User: The target is a DUF448 domain-containing protein from Actinomycetota, possibly just one domain of it, and the binder is a nanobody. What chemical problem does the site pose?
Target: MTTSDTRTAVPERTCIGCRRHRPQSEMIRCALSAHVATVSRTAAGRGAWLCSYECFRTAERKKAFERAWKASISAAIVRDLDEKVRFAFEGVIINMEQFSSTKG
Starting nanobody: QVQLQESGGGLVQAGGSLRLSCAASGNTSSINAIGWYRQAPGKEREFVAAINRVGRTLYADSVKGRFTISRDNAKNTVYLQMNSLKPEDTAVYYCASFVQDYWGQGTQVTVSS

The predicted pose of the binder on its target:
Amino acid sequence: MTTSDTRTAVPERTCIGCRRHRPQSEMIRCALSAHVATVSRTAAGRGAWLCSYECFRTAERKKAFERAWKASISAAIVRDLDEKVRFAFEGVIINMEQFSSTKG
Amino acid sequence: QVQLQESGGGLVQAGGSLRLSCAASGNTSSINAIGWYRQAPGKEREFVAAINRVGRTLYADSVKGRFTISRDNAKNTVYLQMNSLKPEDTAVYYCASFVQDYWGQGTQVTVSS
């Protein structure tokens, strides 16, 4: 176990789905600006952080994005964001699926 | 620590083509997806295209059908082929890791009419 602190520490963020605190390097940031939702560390707007696609689905069900962004979001925006969030995590999930390709 | 280095920018006439490259070095196993973003003067940076570890791609609507993103895993390099360029494509183009805060220095693309 490494010590937590002095020279390589990254900011921690709270996942809006599962509420865990994690280094932001292990998460994606979603932002809403001018009715466009995007996955980006640098896009303008309030950030909402996620550690997994499952957490995106949980956040959607709980209206966590609307709370974080203080704005209602349309179904079209949610569908676009869903595609981007799935894309961002797909490599990790695909690797787990590829473990199962040997069928045990 | 990942370093990203863009190349391939320049001046081109409308209708022309350019190919941008983004070479990644350092701890590249820690990144899943690399994307291209662009920023024109006086505008916010906007997403252009991205490709993830399994080869899936995403494109902004404004570039679909004209730009193609690809990767060469052996060279740790991502390419953006830009065809049918328009003056509104003029911007500084940045490559960046999708999950982490690694950014390249930017390369200027100027499309003249």
């Amino acid at each position: 176990m490494t010590t937590s602190d002095t020279r390589t520490a990254v900011p921690e963020r709270t996942c809006i789905g599962c509420r865990r605190h994690r280094p932001q390097s292990e998460m994606i940031r979603c932002a809403l600006s001018a009715h466009v939702a995007t996955v980006s560390r640098t896009a303008a707007g309030r950030g909402a952080w996620l550690c997994s696609y499952e957490c995106f689905r949980t956040a959607e069900r709980k209206k966590a994005f609307e709370r974080a962004w203080k704005a209602s979001i349309s179904a079209a925006i949610v569908r676009d964001l869903d595609e981007k969030v799935r894309f961002a995590f797909e490599g990790v999930i695909i690797n787990m699926e590829q473990f199962s390709s040997t069928k045990g | 620590q990942v370093q990203l280095q863009e190349s391939g920018g320049g001046l081109v006439q409308a209708g022309g083509s350019l190919r941008l490259s983004c070479a990644a070095s350092g701890n590249t196993s820690s990144i899943n997806a690399i994307g291209w973003y662009r920023q024109a003067p006086g505008k916010e940076r906007e997403f252009v295209a991205a490709i993830n570890r399994v080869g899936r791609t995403l494109y902004a609507d404004s570039v679909k059908g004209r730009f193609t993103i690809s990767r060469d895993n052996a060279k740790n390099t991502v390419y953006l082929q830009m065809n049918s360029l328009k003056p509104e494509d003029t911007a500084v183009y940045y490559c960046a890791s999708f999950v982490q805060d690694y950014w390249g220095q930017g390369t200027q693309v100027t499309v003249s009419s």

Reply: It mixes oily side chains with charges and backbone groups, so a binder must cover the former without stranding the latter. The target offers Phe87 and Ala88 on a helix, Ile28 and Val39 on strands, and Arg41 and Glu90 in loops. All structures and outcomes here come from computation, not experiment. Numbering is sequential along each chain, with no antibody scheme. Substituted residues are the binder's, and the residues they touch are the target's. The parent is the best design so far.

User: In CDR2, Asn52 packs on Phe87 and hydrogen-bonds to its backbone and to Glu90. In CDR3, Phe98 touches Val39, Phe87 and Ala88. Are N52W and F98Y likely to reinforce the interaction?

Reply: No, they likely undermine it severely. The model cannot place this candidate reliably. Tryptophan may be too bulky to reproduce asparagine's hydrogen bonds, but neither substitution is isolated.

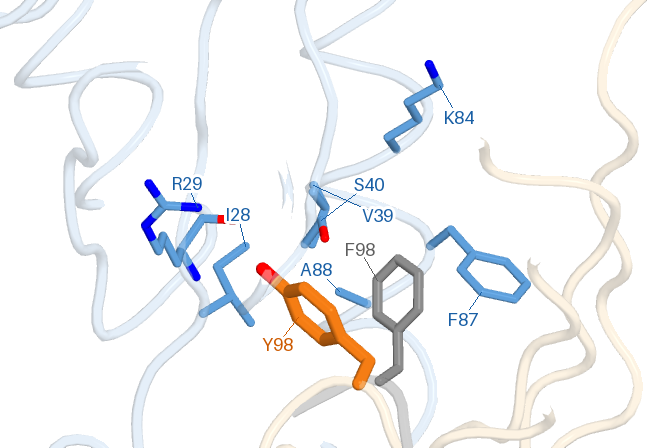
F98Y overlaid on the parent's pose near Val39, Phe87 and Ala88, with the old side chain gray, the new one orange and target residues blue. In every panel, a dashed line is a polar contact in that particular model; the text goes by what most predictions agree on, which may be fewer bonds.

User: Arg56 lies against Phe87 and forms a salt bridge with Glu90, while Leu58 touches Glu83, Lys84 and Phe87. Do R56Y and L58F gain or lose affinity?

Reply: They lose a great deal of predicted affinity, and no dependable pose emerges. Tyrosine cannot replace the positive charge, and two new rings may crowd the target helix.

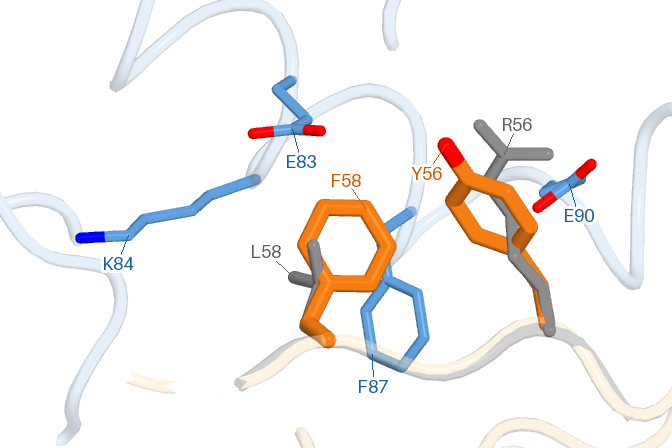
R56Y and L58F overlaid on the parent's pose near Glu83, Lys84, Phe87 and Glu90.

User: Asp101 forms a salt bridge with Arg41 and a hydrogen bond with Gln24. True or false: D101Y, with R56N at the Glu90 contact, strengthens binding.

Reply: False; predicted binding gets much weaker, and the placement is uncertain. Both salt bridges lose their binder partner at once, a plausible cause.

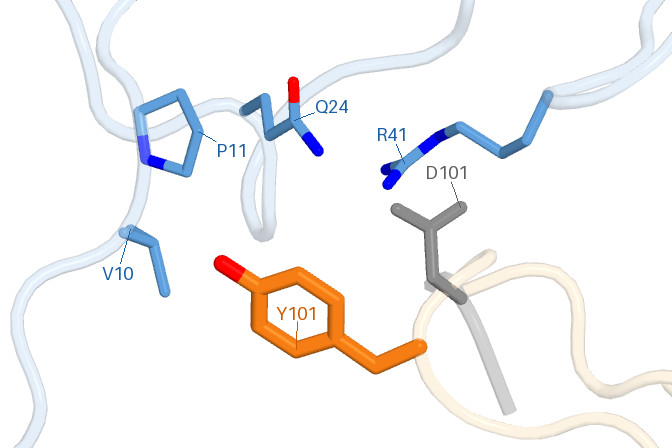
D101Y overlaid on the parent's pose near Gln24 and Arg41.

User: Ala33 in CDR1 and Leu58 both rest against Phe87. Do A33L and L58I leave binding intact?

Reply: No, they badly impair modelled binding, leaving no trustworthy pose. Both new residues are hydrophobic, so shape is the likelier problem: leucine adds bulk, and isoleucine branches closer to the backbone.

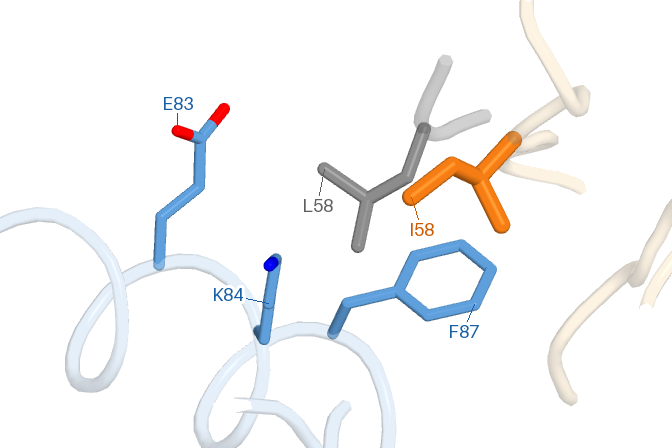
L58I beside Glu83, Lys84 and Phe87.

User: Arg53 has no steady contact. Val99 packs on Ile28 and makes a backbone hydrogen bond to Arg41. Do R53S and V99F compromise binding?

Reply: No, they are a predicted improvement, and this candidate becomes the parent. Phe99 reaches Ile28, Val39, Arg41 and Ala88, and its backbone pairs with that of Arg41. Ser53 only grazes Gly91 and Asn95. The pose shifts, bringing binder Gln100 onto Ser40 and taking binder Trp103 off Thr42. Fuller hydrophobic coverage may explain the gain, though R53S could contribute.

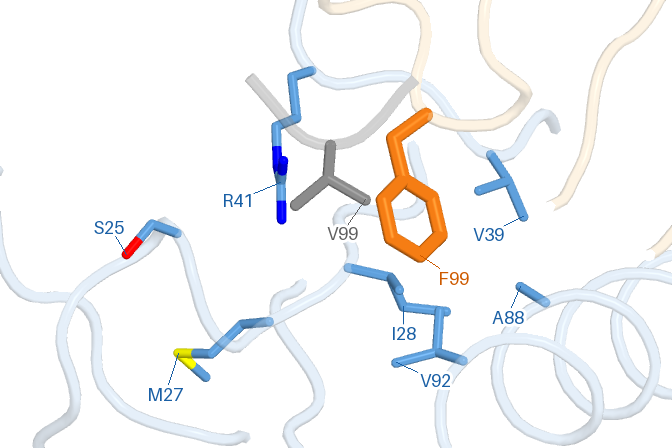
V99F among Ile28, Val39, Arg41 and Ala88.

User: Asn52 still bonds to the Phe87 backbone, and Phe98 now touches Lys84 as well as Val39, Phe87 and Ala88. Are N52F and F98M likely to reinforce the interaction?

Reply: No, they likely undermine it greatly, and the model settles on no clear pose. Phenylalanine cannot donate asparagine's side-chain hydrogen bond, and flexible methionine may fill the space less well than a ring.

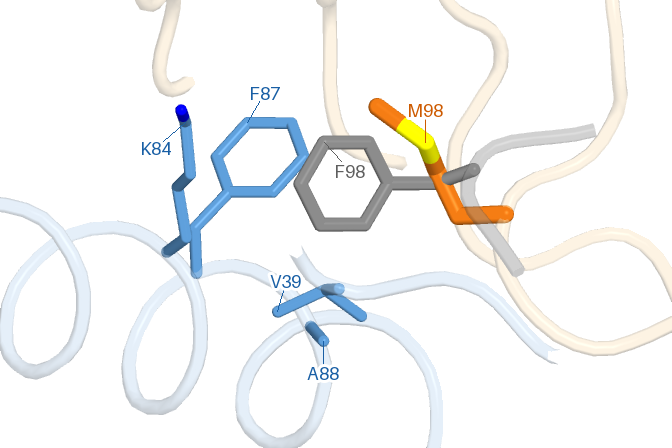
F98M overlaid on the parent's pose near Val39, Lys84, Phe87 and Ala88.

User: Ala33 touches Phe87, and Gln100 packs on and hydrogen-bonds to Ser40. Do A33G and Q100L gain or lose affinity?

Reply: They lose predicted affinity. Gly33 makes no steady contact, and Leu100 moves to Ser25. In the shifted pose, binder Phe99 loses its backbone pairing with Arg41, though a hydrogen bond between them remains. Both alanine's methyl and glutamine's amide may be useful.

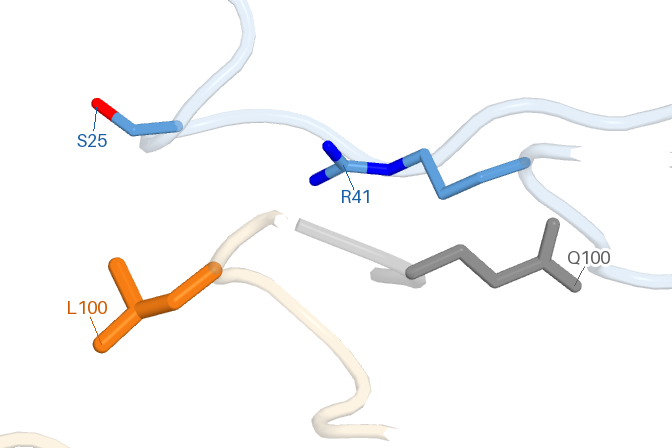
Q100L near Ser25 and Arg41, with the parent overlaid on the new pose.

User: Phe98 and Phe99 together cover Ile28, Val39, Arg41, Lys84, Phe87 and Ala88. True or false: F98Y with F99L strengthens binding.

Reply: True, predicted binding improves, giving a new parent. Tyr98 keeps Val39, Phe87 and Ala88, while Leu99 keeps Ile28 and Arg41, backbone pairing included. The pose shifts so that binder Asn32 bonds to the Ala88 backbone again and binder Arg56 returns to Phe87. Perhaps a smaller neighbor lets the ring settle better. Tyrosine evidently can fit here, which casts suspicion on N52W in the first candidate.

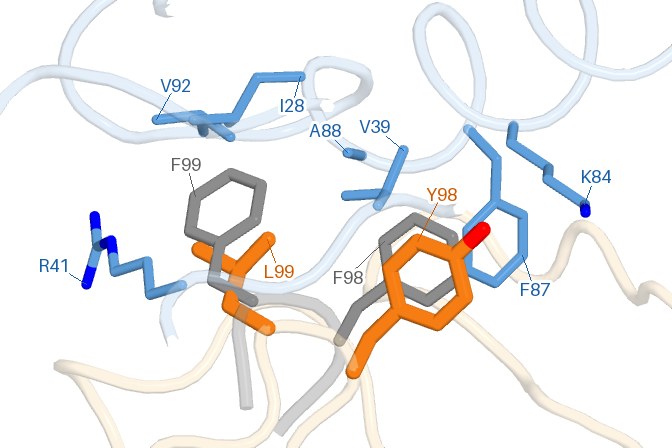
F98Y and F99L near Ile28, Val39, Arg41, Phe87 and Ala88.

User: Ala33 meets Phe87, and Tyr98 meets Val39, Phe87 and Ala88. Do A33I and Y98N leave binding intact?

Reply: No, they sharply impair predicted binding. Ile33 reaches Phe87 and Ala88, but Asn98 has no steady contact, and the shifted pose breaks binder Leu99's backbone bond to Arg41. Extra bulk at 33 apparently cannot make up for the ring.

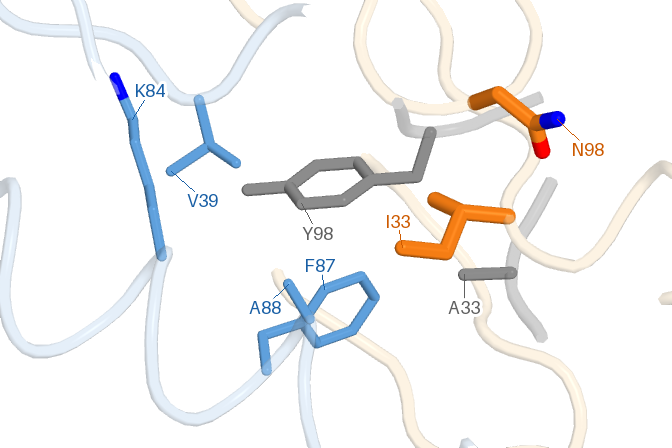
A33I and Y98N near Val39, Phe87 and Ala88.

User: Tyr98 covers that same patch, and Leu99 packs on Ile28 and Arg41. Do Y98E and L99D compromise binding?

Reply: Yes, heavily in the prediction, with no reliable pose. Although Arg41 and Lys84 are nearby on the target, two carboxylates would probably pay dearly for shedding water against a largely nonpolar surface.

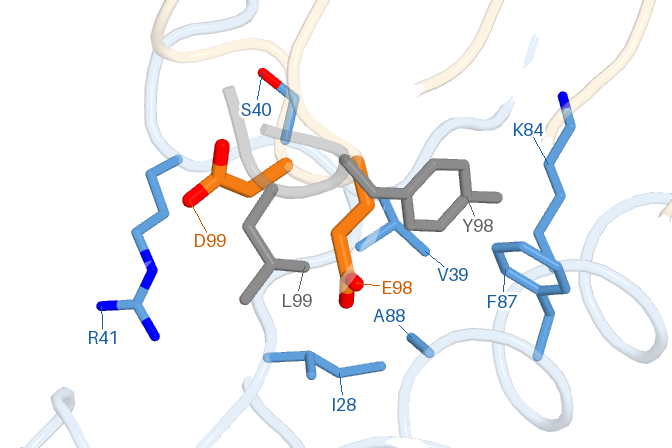
Y98E and L99D near Ile28, Val39, Arg41 and Phe87.

User: Asn32 hydrogen-bonds to the backbone of Ala88 and Glu90 and touches Val92. Asp101 pairs with Arg41. Are N32L and D101N likely to reinforce the interaction?

Reply: No, they likely undermine it substantially. Leu32 packs on Gly91 and Val92 without hydrogen bonds, Asn101 only brushes Arg41, and binder Leu99 loses its backbone bond. Similar size seems a poor replacement for the lost amide and charge.

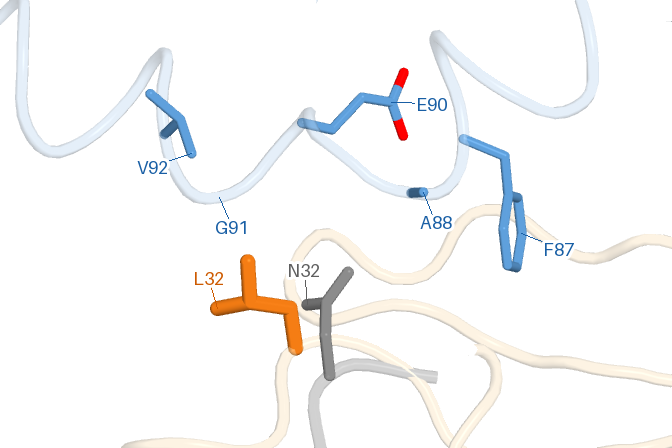
N32L beside Ala88, Glu90, Gly91 and Val92.

User: With Tyr98 on the hydrophobic patch and Asp101 on Arg41, do Y98N and D101S gain or lose affinity?

Reply: They lose much of the predicted affinity, and the pose is unresolved. Small polar residues presumably supply neither the ring's coverage nor the salt bridge.

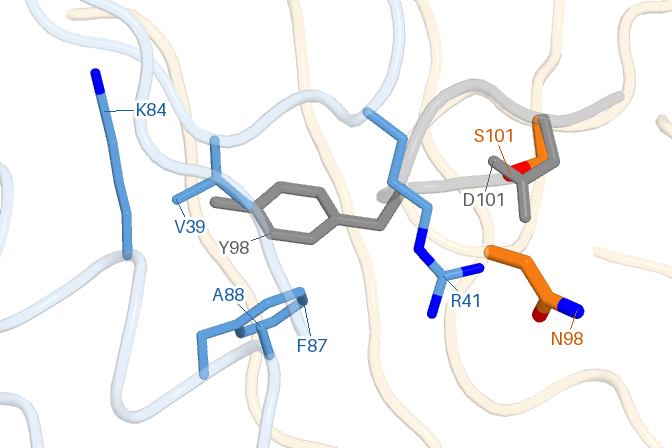
Y98N and D101S overlaid on the parent's pose near Val39, Arg41 and Phe87.

User: Ser29 and Ile31 in CDR1 have no steady target contact. True or false: S29Y with I31V strengthens binding.

Reply: True, modelled binding improves, and this candidate is the next parent. Neither new residue touches the target consistently, so the contacts do not explain the gain. An effect on loop shape is only a guess.

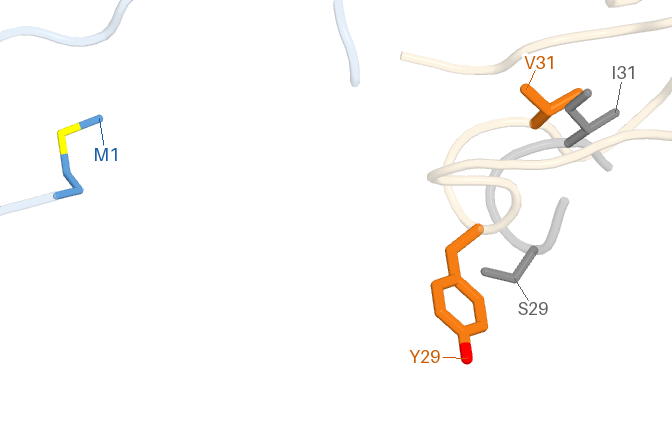
S29Y and I31V, shown with the target's Met1.

User: Ser53 skims Glu90 and Gly91, and Asp101 holds Arg41. Do S53R and D101G leave binding intact?

Reply: No, they greatly impair predicted binding, and no convincing pose appears. The starting design accommodates Arg53, so the lost salt bridge, perhaps with added flexibility from glycine, is the stronger suspect.

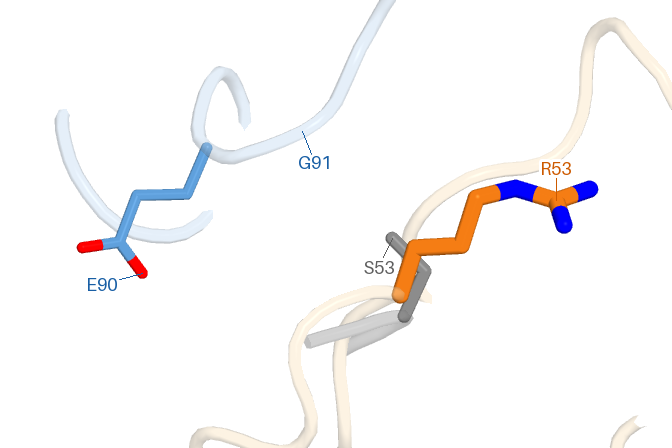
S53R beside Glu90 and Gly91.

User: Arg56 packs on Phe87 and pairs with Glu90, but sits near the like charge of Arg86. Leu99 touches Ile28 and Arg41. Do R56S and L99F compromise binding?

Reply: Yes, they are predicted to compromise it. The pose shifts, with Ser56 touching Phe87 and hydrogen-bonding to Glu90, and Phe99 adding Val39 and Ala88. Phe99 is compatible with an earlier gain, so the salt bridge may be worth more than relief from repulsion.

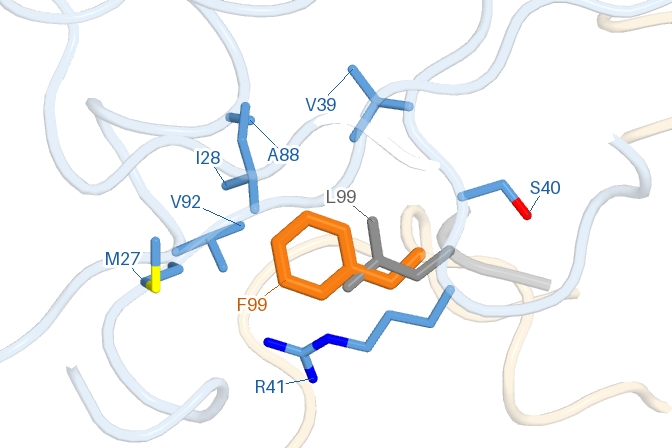
L99F among Ile28, Val39, Arg41 and Ala88.

User: Val54 packs on Glu90, and Asp101 bridges to Arg41. Are V54Y and D101Y likely to reinforce the interaction?

Reply: No, they likely undermine it badly. Each tyrosine touches the same partner, but the salt bridge is gone. The pose shifts, and although binder Tyr98 gains a bond to the Lys84 backbone, binder Asn52 and Leu99 lose their hydrogen bonds. Packing alone seems insufficient at these charged sites.

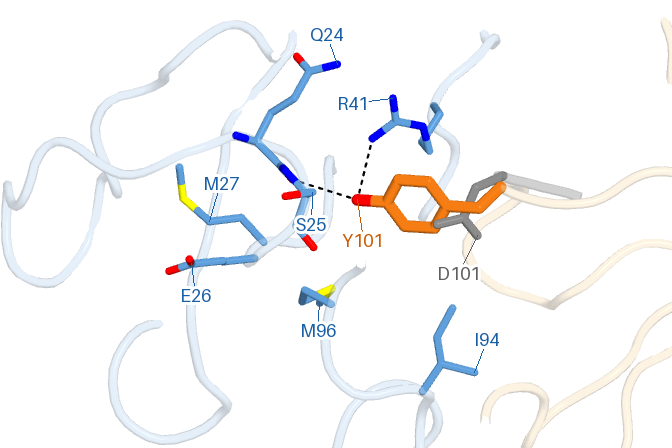
D101Y near Gln24 and Arg41, with the parent overlaid on the new pose.

User: Val54 touches Glu90, and Leu58 touches Glu83 and Phe87. Do V54F and L58A gain or lose affinity?

Reply: They lose predicted affinity by a wide margin. Phe54 adds Gly91, but Ala58 scarcely reaches Phe87. Binder Tyr98 and Gln100 also lose packing on Val39 and Ser40, respectively. Uncovering the helix may matter, though the new ring could share the blame.

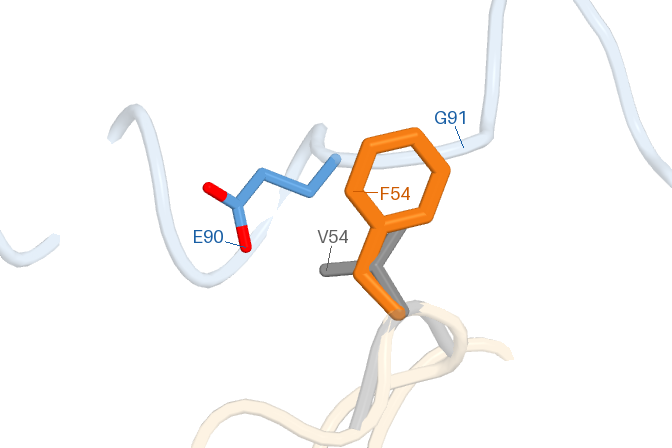
V54F near Glu90 and Gly91, with the parent overlaid on the new pose.

User: Tyr98 lies on Val39, Phe87 and Ala88, and Asp101 on Arg41. True or false: Y98S with D101G strengthens binding.

Reply: False; computed binding gets far weaker, without a credible pose. As with Y98N and D101S, CDR3 probably suffers from losing its ring and charge together.

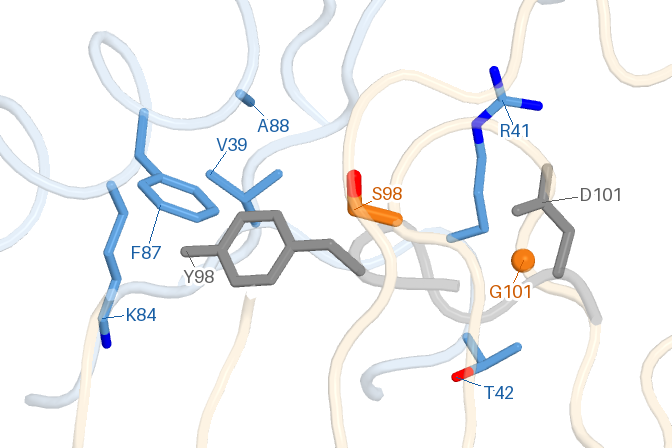
Y98S and D101G near Val39, Arg41, Phe87 and Ala88.

User: Arg56 contacts Phe87 and Glu90, and Tyr98 contacts Val39, Phe87 and Ala88. Do R56M and Y98F leave binding intact?

Reply: No, they impair predicted binding. Met56 keeps Phe87 but loses Glu90, while Phe98 keeps the patch and adds Lys84. The pose shifts, and binder Asn52 also loses its bond to Glu90. Leaving that carboxylate without these partners is a plausible cost, though tyrosine's hydroxyl may count too.

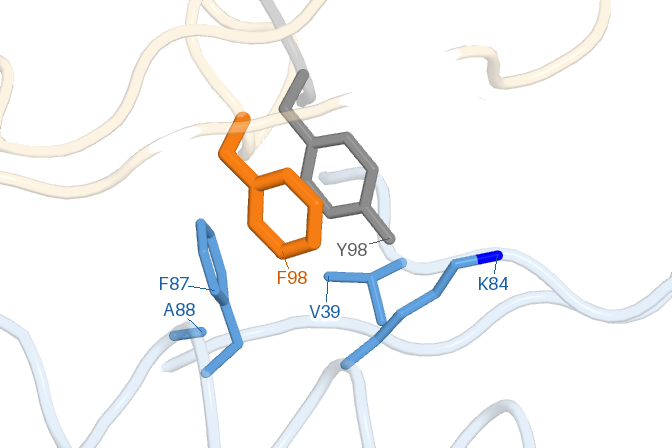
Y98F beside Val39, Lys84, Phe87 and Ala88.

User: Which design comes out best?

Reply: The parent carrying S29Y, I31V, R53S, F98Y and V99L. It has a confidently modelled interface and far better predicted binding than the start.
Final nanobody: QVQLQESGGGLVQAGGSLRLSCAASGNTYSVNAIGWYRQAPGKEREFVAAINSVGRTLYADSVKGRFTISRDNAKNTVYLQMNSLKPEDTAVYYCASYLQDYWGQGTQVTVSS

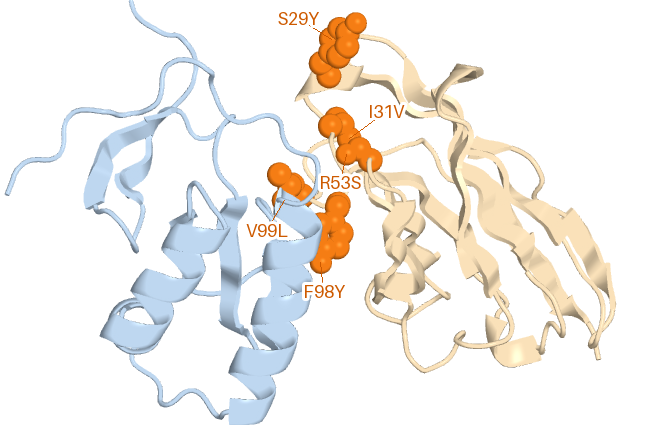
The final complex, with the target pale blue, the binder pale orange and side chains that differ from the start as orange spheres.

User: What does this target want from a binder?

Reply: The predictions favor a close fit around the target's Phe87, from small Ala33 and Ala50, medium-sized Leu58 and an aromatic ring at binder position 98. They favor a hydrophobic residue at 99 against the target's Ile28, with its backbone paired to Arg41. Tyrosine and leucine are the best combination seen at 98 and 99.

Around that core, they favor matched polar partners: binder Arg56 for Glu90, Asp101 for Arg41, Asn32 and Asn52 for the backbone around Phe87 to Glu90, and Gln100 for Ser40.

They disfavor removing either salt bridge, putting small polar or acidic residues on the hydrophobic patch, and trading hydrogen-bonding amides for hydrophobic bulk. Every candidate carries two substitutions, so each single-position preference remains an inference.